Engineer: The target is small ribosomal subunit protein uS10 from Rickettsia typhi. The site spans an exposed strand, a neighbouring helix and the loop between them. The binder is an antibody Fv, numbered sequentially along each chain.

Target: MKNKIKIRLKSFDHRSLDQATKEIVSAVKRTFATINGPIPLPRKIERFTVNRSPHVHKKSREQFEIRKHKRLLVIDDPNPAVVDALSKVDLAAGVDVVIELENGE

Starting design: VH: QVQLQESGPGLVKPSETLSLTCTVSGFELPEINIHWVRQAPGKGLEWLGVILSPNMRLYNTPFTSRLTISVDTSKNQFSLKLSSVTAADTAVYYCARREDEGSFHWGQGTLVTVSS VL: EIVLTQSPDFQSVTPKEKVTITCRASQSYGNRLHWYQQKPDQSPKLLIKHASKLASGIPSRFSGSGSGTDFTLTINSLEAEDAATYYCQQDLLPLQTFGQGTKLEIK

Predicted complex (target, then binder):
């Protein structure tokens, strides 16, 4: 089995995430590696409950949400030039990218 | 001439987070390619991961869930955090810059012992 | 995944003798294979880059050869200061892989 590279992108701004995804796909395509995706992943929603009064009323409870958008790209059988190309991509602030190696099983 | 200096706490308790800093000189800010490697006492070299840019990092598979590598470009400082440590994480930790030909220029290393 | 296997794991050697250390890769990734020397309580020191190119400041008694999957580090006339552990490194972009090490001791 050949090795795979998984590229996980996260951002609170879906437009920045989509732009970053496009730039990464373009960079990898220049290396002639096979790329699959982008695969949208379920968003992560974090919720916070705050009790605003010691005398609890139904209206005094508030819940806040933070939404994190995710994308997954998979590169099959990467060549050495793929990581070099990725290192040269300039990404917007607020986009986080983690690259994982997966054994080719 | 690139110089790298690791620093860290020396001793970390089990289940806590190990935090290390690598300060780099002789290296221009936009050129990031800092690797982390560790060596348990009497053992070989184990590659942990690399930061390729402020937004992009790659971790060796066994460490994906516990490892965070980051950079503060204003200070030219690179950081490693390893969560939920055990005695197996006792090692000398090195930062290294990958040269264009692929060889490493190593820091001096810093010993971290995980003990109660 | 690529595994680097060094041979021997340990060798006790006499000064002035020729020493040969091998590094075998489970797959060929070209000649991005480097050799390091590590003495106790020190960081690794680059000896050979790209399988055969001597690094700056390294004595000419050290040499490297090989390509593909089979690589060799040679010390042509061992000196007492050469007692150390030796590692090969393969640069796999993005992964870095090291051999398990070869320890040389003076008899």
């Amino acid at each position: 089995m050949k090795n795979k590279i998984k590229i996980r992108l996260k951002s609170f701004d879906h437009r920045s995430l989509d732009q970053a995804t496009k730039e990464i796909v373009s960079a990898v395509k220049r290396t002639f590696a096979t790329i699959n995706g982008p695969i949208p992943l379920p968003r992560k929603i974090e919720r916070f409950t705050v009790n605003r009064s010691p005398h609890v009323h139904k209206k005094s409870r508030e819940q806040f949400e933070i939404r994190k958008h995710k994308r997954l790209l998979v590169i099959d059988d990467p060549n050495p030039a793929v990581v070099d190309a990725l290192s040269k991509v300039d990404l917007a602030a607020g986009v986080d990218v983690v690259i994982e190696l997966e054994n080719g099983e | 001439q690139v110089q790298l200096q690791e620093s860290g706490p020396g001793l970390v308790k089990p289940s806590e987070t190990l935090s290390l800093t690598c300060t780099v000189s002789g290296f221009e800010l936009p050129e990031i390619n800092i690797h982390w490697v560790r060596q348990a006492p009497g053992k070989g070299l184990e590659w942990l991961g690399v930061i390729l840019s402020p937004n992009m990092r790659l971790y060796n598979t066994p460490f994906t869930s516990r490892l965070t590598i980051s950079v503060d470009t204003s200070k030219n400082q690179f950081s490693l955090k390893l969560s939920s440590v055990t005695a197996a994480d006792t090692a000398v930790y090195y930062c290294a810059r990958r040269e264009d030909e692929g060889s490493f220029h190593w820091g001096q290393g810093t010993l971290v012992t995980v003990s109660s | 995944e690529i595994v680097l296997t060094q041979s021997p794991d340990f060798q006790s050697v006499t000064p002035k003798e020729k020493v040969t250390i091998t590094c075998r890769a489970s797959q060929s990734y070209g000649n991005r294979l480097h050799w390091y020397q590590q003495k106790p309580d020190q960081s690794p020191k680059l000896l050979i880059k790209h399988a055969s190119k001597l690094a700056s400041g390294i004595p000419s008694r050290f040499s490297g050869s090989g390509s593909g999957t089979d690589f060799t580090l040679t010390i042509n006339s061992l000196e007492a200061e050469d007692a150390a552990t030796y590692y090969c490194q393969q640069d796999l972009l993005p992964l870095q892989t090291f051999g398990q090490g070869t320890k040389l001791e003076i008899k």

Analyst: All structures and binding outcomes here are computed predictions, unconfirmed by measurement. Binder residues carry VH or VL; the others are the target's.

Engineer: True or false: relative to the start, VH N55D + VL P94F would favor binding.

Analyst: False; predicted binding is far worse. VH Asn55, in CDR-H2, touches Leu91 and hydrogen-bonds to the backbones of Val95 and Val97. VL Pro94, in CDR-L3, rests against Val83 and Leu101. The mutant cannot be placed reliably, so the new charge, the larger ring or both could be responsible.

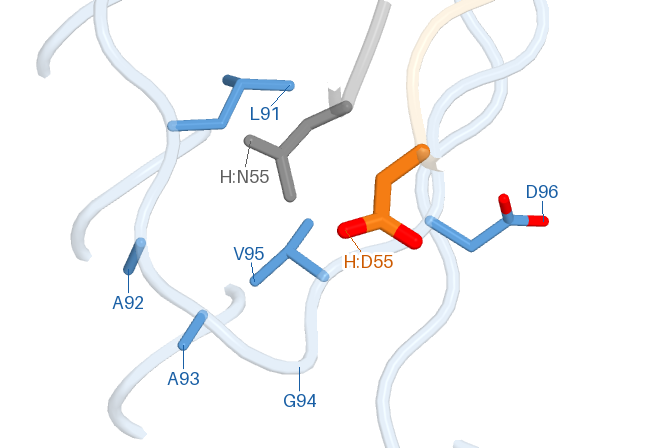
VH N55D beside target Leu91 through Asp96, with the old side chain gray, the new one orange and target residues blue. The close-ups each come from a single predicted structure, whose polar contacts are dashed; the text goes by what most predictions agree on, which may be fewer bonds.

Engineer: Does VH N55Q + VL L92Y improve binding?

Analyst: Yes, in the prediction, and both are carried forward. VH Gln55 keeps the Val97 backbone pairing, hydrogen-bonds to Leu91's backbone instead of Val95's, and lies against Leu91, Ala92 and Val95. VL position 92 makes no stable contact either way. Longer reach at VH position 55 may help, though neither change is isolated.

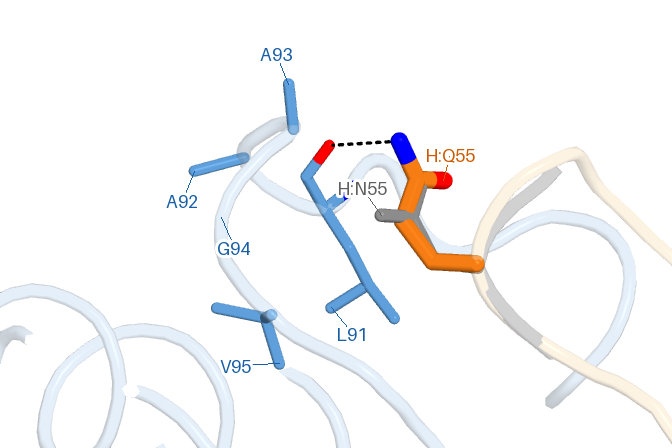
VH N55Q beside target Leu91 through Val95.

Engineer: Does binding get worse or better with VH R57Y + VL L95I?

Analyst: Worse, the prediction says. VH Arg57 forms a salt bridge with Asp96 and pairs backbones with Val97 and Ile99. Tyrosine keeps the pairing and touches Val98, but gives Asp96 a hydrogen bond without an opposite charge. VL Ile95 still meets Leu101, while VH Leu58 loses it. Either change could contribute.

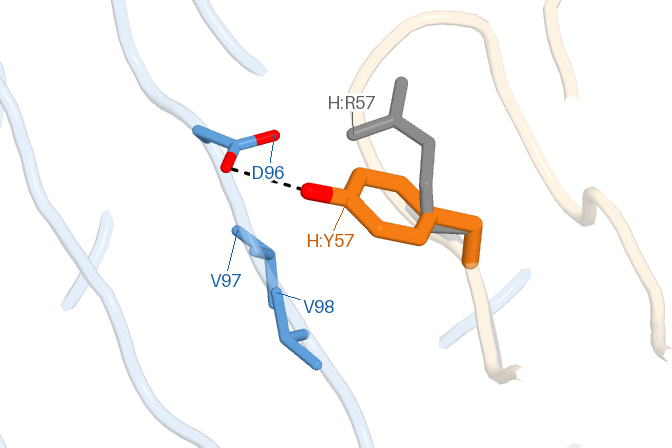
VH R57Y with target Asp96, Val97 and Val98.

Engineer: What does VL L95P do to affinity?

Analyst: It raises predicted affinity and joins the best design so far. Proline contacts Leu101 as leucine does, but now VL Tyr92 reaches Pro80, and VL Leu93 reaches Pro78 and Asn79. Proline restricts the backbone, which may hold CDR-L3 in a shape that suits this patch.

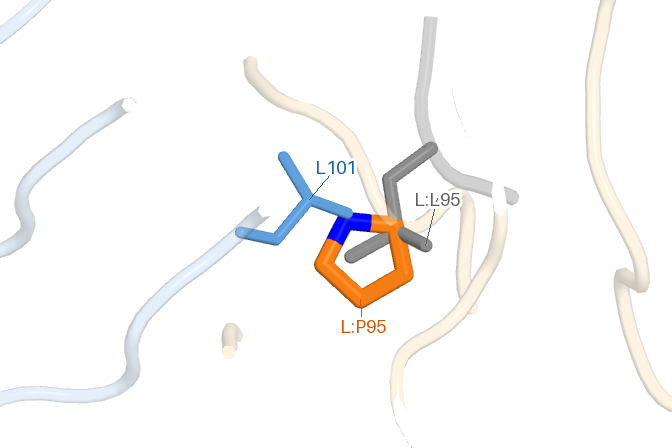
VL L95P with target Leu101.

Engineer: Would I regret ordering VH R57K + VH L58V?

Analyst: Probably; modelled binding gets worse. Lysine preserves the Asp96 salt bridge and backbone pairing, and valine still touches Ile99 and Leu101. Nearby, however, VH Leu52 loses Val83. The shorter, beta-branched valine may loosen this hydrophobic cluster, although lysine's part is unresolved.

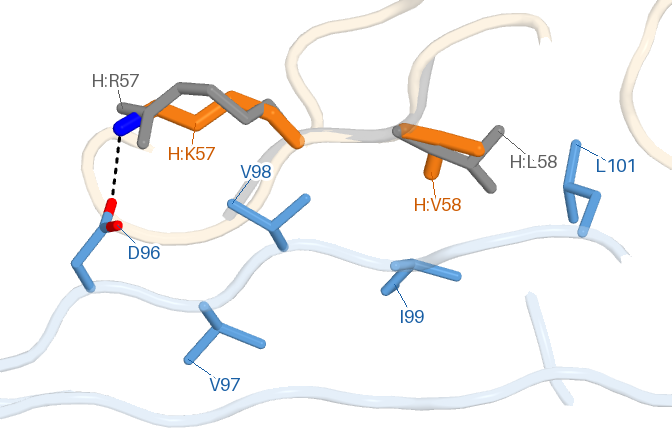
VH R57K + VH L58V with target Asp96 through Ile99 and Leu101.

Engineer: True or false: VH R98Q + VL R32D would improve on the best design so far.

Analyst: False; computed binding is much weaker. VH Arg98, in CDR-H3, only grazes Asp84, and VL Arg32, in CDR-L1, leans on Pro80. Neither replacement holds a contact, and VH Leu52 loses Val83. Removing positive charges and adding a negative one may be unfavorable near Asp84; contacts alone hardly explain so large a drop.

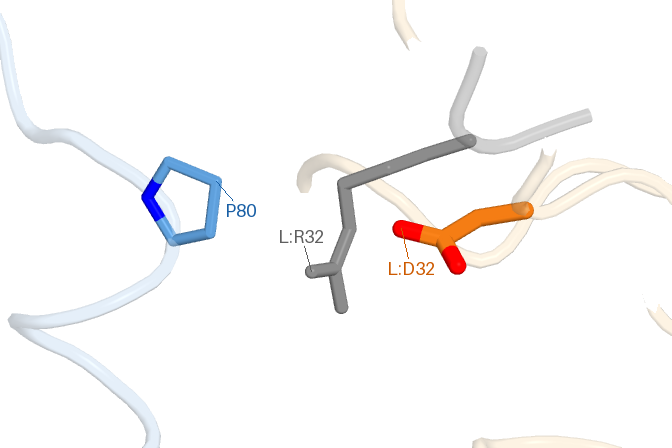
VL R32D with target Pro80.

Engineer: Does VH L52I + VH R98S improve binding?

Analyst: No, it is predicted to weaken it. VH Ile52 keeps Ser87 but trades Val83 for Leu86 on the helix, while VH Ser98 gives up the faint Asp84 contact. Branching closer to the backbone may suit VH position 52 less well, but the effects are not separated.

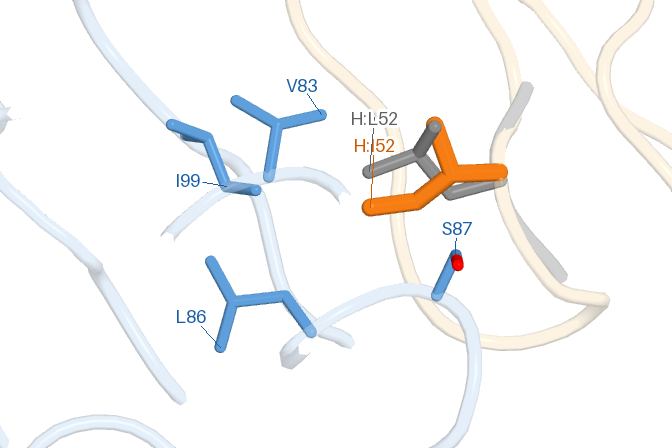
VH L52I with target Val83, Leu86, Ser87 and Ile99.

Engineer: Is binding worse or better with VH R57F?

Analyst: Worse, as modelled. Backbone pairing with Val97 and Ile99 survives, but the Asp96 salt bridge goes. VH Gln55 also loses its hydrogen bond to Leu91 and its contact with Ala92. The aromatic ring may unsettle its neighbours, so the cost need not come from charge alone.

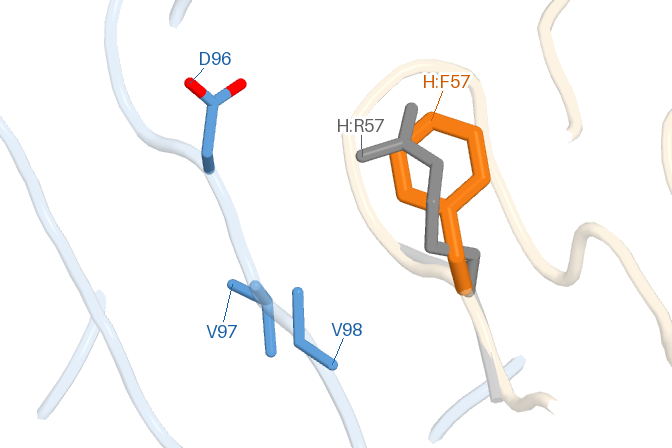
VH R57F with target Asp96, Val97 and Val98.

Engineer: What does VH S53Q + VH L58M do to affinity?

Analyst: It raises computed affinity, and both are kept. VH Ser53 has no lasting contact, whereas glutamine reaches the backbones of Leu86, Ser87 and Val89, plausibly satisfying exposed hydrogen-bonding groups at the helix's end. Flexible VH Met58 keeps Ile99 and Leu101 and adds Val83, spanning strand and helix. Framework VH Trp47 also gains Leu101. Either change, or both, could supply the benefit.

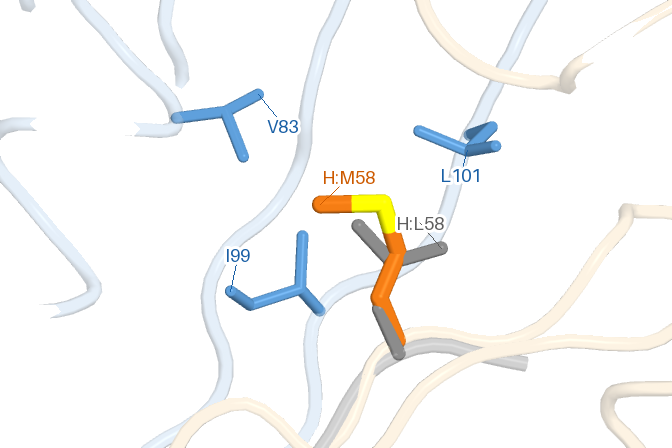
VH L58M with target Val83, Ile99 and Leu101.

Engineer: Would I regret ordering VH M56E + VH M58I?

Analyst: Probably; expected binding is far worse. VH Met56 nestles among Leu86, Leu91, Val97 and Ile99, and VH Met58 covers the adjoining hydrophobic patch. Burying glutamate's charge there is likely costly, and isoleucine may fit poorly, but the mutant has no dependable structure to support either inference.

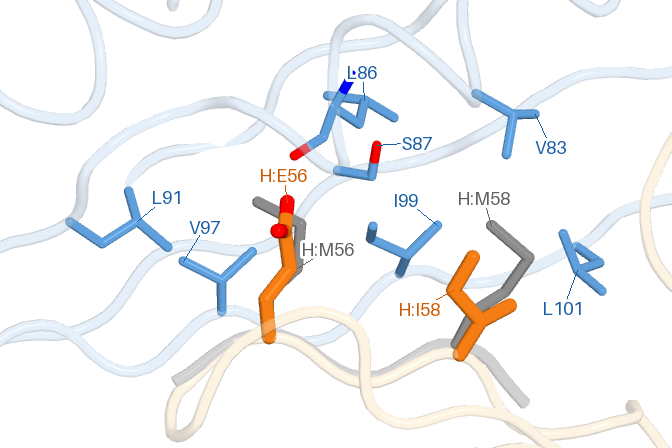
VH M56E + VH M58I with target Val83, Leu86, Leu91, Val97, Ile99 and Leu101.

Engineer: True or false: VL Y92V + VL P94L would favor binding.

Analyst: False; the prediction strongly disfavors it. VL Val92 scarcely reaches Pro80, against which tyrosine sits. VL Leu94 keeps Val83 but loses proline's contact with Leu101, and VL Leu93 leaves Asn79. Losing both aromatic surface and backbone rigidity may spoil the fit of CDR-L3.

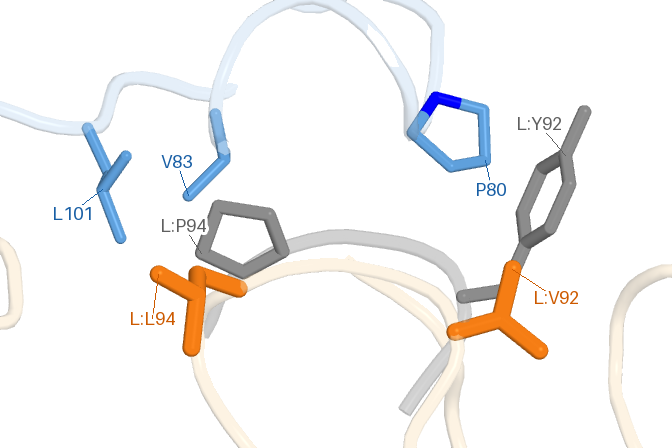
VL Y92V + VL P94L with target Pro80, Val83 and Leu101.

Engineer: Does VH L52V + VH Y59H improve binding?

Analyst: No, modelled binding is worse. VH Val52 keeps Ser87 but misses Val83, which VH Met58 also loses. VH Tyr59 lies against Val98 and pairs backbones with Ile99, whereas histidine merely brushes Ile99 and Leu101. The hold on both helix and strand seems to slacken.

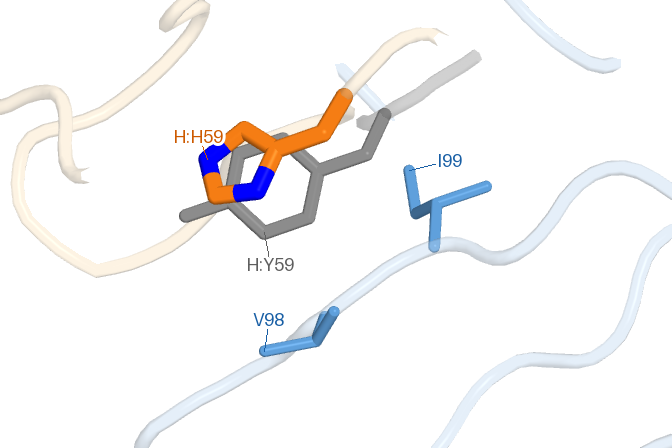
VH Y59H with target Val98 and Ile99.

Engineer: Does binding get worse or better with VH Q55M + VH R57A?

Analyst: Most likely neither, by the prediction, so the best design so far stands. VH Met55 gives up the hydrogen bonds to Leu91 and Ala92 and touches Asp96, while VH Ala57 loses the salt bridge. Both retain their backbone pairing with the strand, which may matter more than those side-chain bonds, unless the changes offset each other.

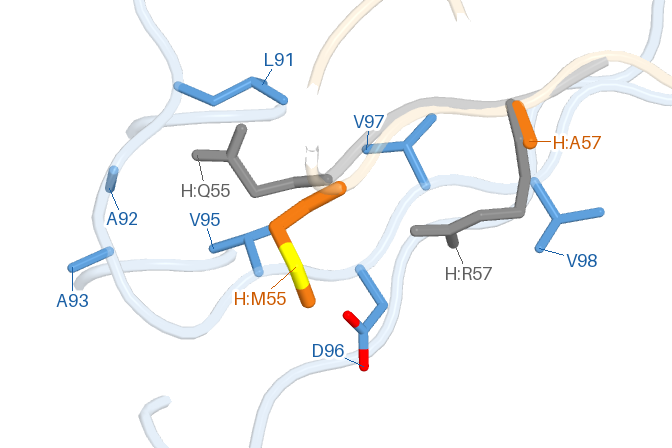
VH Q55M + VH R57A with target Leu91, Ala92 and Val95 through Val98.

Engineer: What does VH Y59M + VH R98G do to affinity?

Analyst: Nothing meaningful; predicted affinity holds steady, and neither is kept. VH Met59 loses Val98 but, unlike histidine, preserves the Ile99 backbone bond. VH Gly98 drops the marginal Asp84 contact, and VH Met58 loses Val83. This suggests that neither the tyrosine ring nor this arginine is essential.

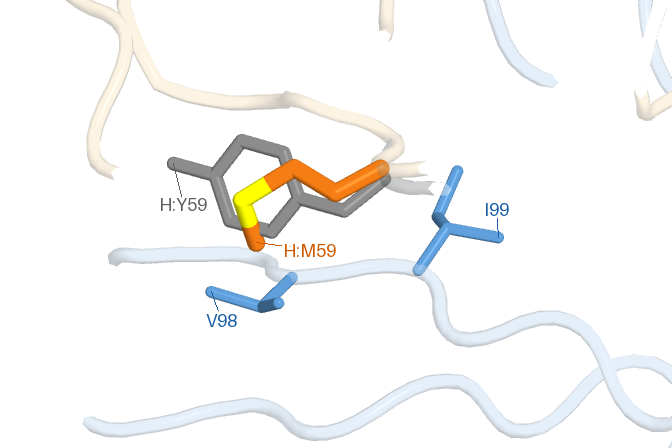
VH Y59M with target Val98 and Ile99.

Engineer: Would I regret ordering VH R57P + VL R32S?

Analyst: Not really; computed binding is about the same, though neither is carried forward. VH Pro57, lacking a charge and a backbone NH, loses the Asp96 salt bridge and the Val97 bond but still pairs with Ile99. VL Ser32 loses what is by now a glancing contact with Pro80. The contacts do not explain why these losses are tolerated.

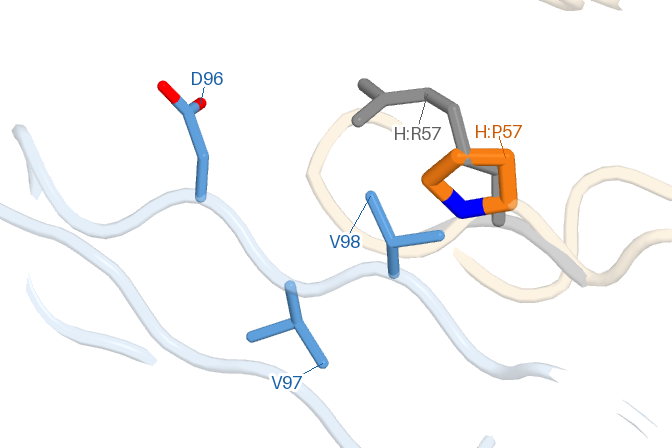
VH R57P with target Asp96, Val97 and Val98.

Engineer: Which design is best overall?

Analyst: The one with VH S53Q + VH N55Q + VH L58M + VL L92Y + VL L95P. It is predicted to bind far better than the start, with a confidently modelled interface.

Final design: VH: QVQLQESGPGLVKPSETLSLTCTVSGFELPEINIHWVRQAPGKGLEWLGVILQPQMRMYNTPFTSRLTISVDTSKNQFSLKLSSVTAADTAVYYCARREDEGSFHWGQGTLVTVSS VL: EIVLTQSPDFQSVTPKEKVTITCRASQSYGNRLHWYQQKPDQSPKLLIKHASKLASGIPSRFSGSGSGTDFTLTINSLEAEDAATYYCQQDYLPPQTFGQGTKLEIK

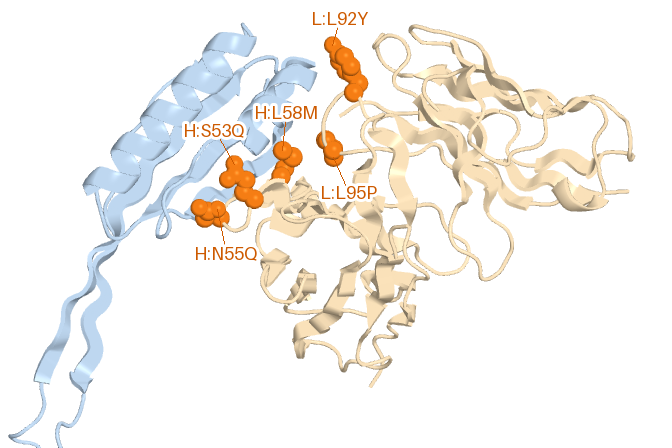
The whole final complex, with the target pale blue, the binder pale orange and side chains that differ from the start as orange spheres.

Engineer: What does this target want from a binder?

Analyst: The predictions favor a CDR-H2 that pairs backbones with Val97 and Ile99 and covers the surface between strand and helix with hydrophobic VH Leu52, VH Met56 and VH Met58. They favor long side chains at the helix's end and the following loop: hydrogen-bonding VH Gln53, and VH Gln55, where methionine also appears tolerable. In CDR-L3, they favor aromatic VL Tyr92 against Pro80, and rigid VL Pro94 and VL Pro95 against Leu101.

VH position 57 can apparently do without its salt bridge, but aromatics there are disfavored. On the less certain evidence of paired changes, the predictions also argue against acidic residues at VH positions 55 and 56 or VL position 32, beta-branched residues at VH positions 52 and 58, histidine at VH position 59, and bulky replacements for VL Pro94.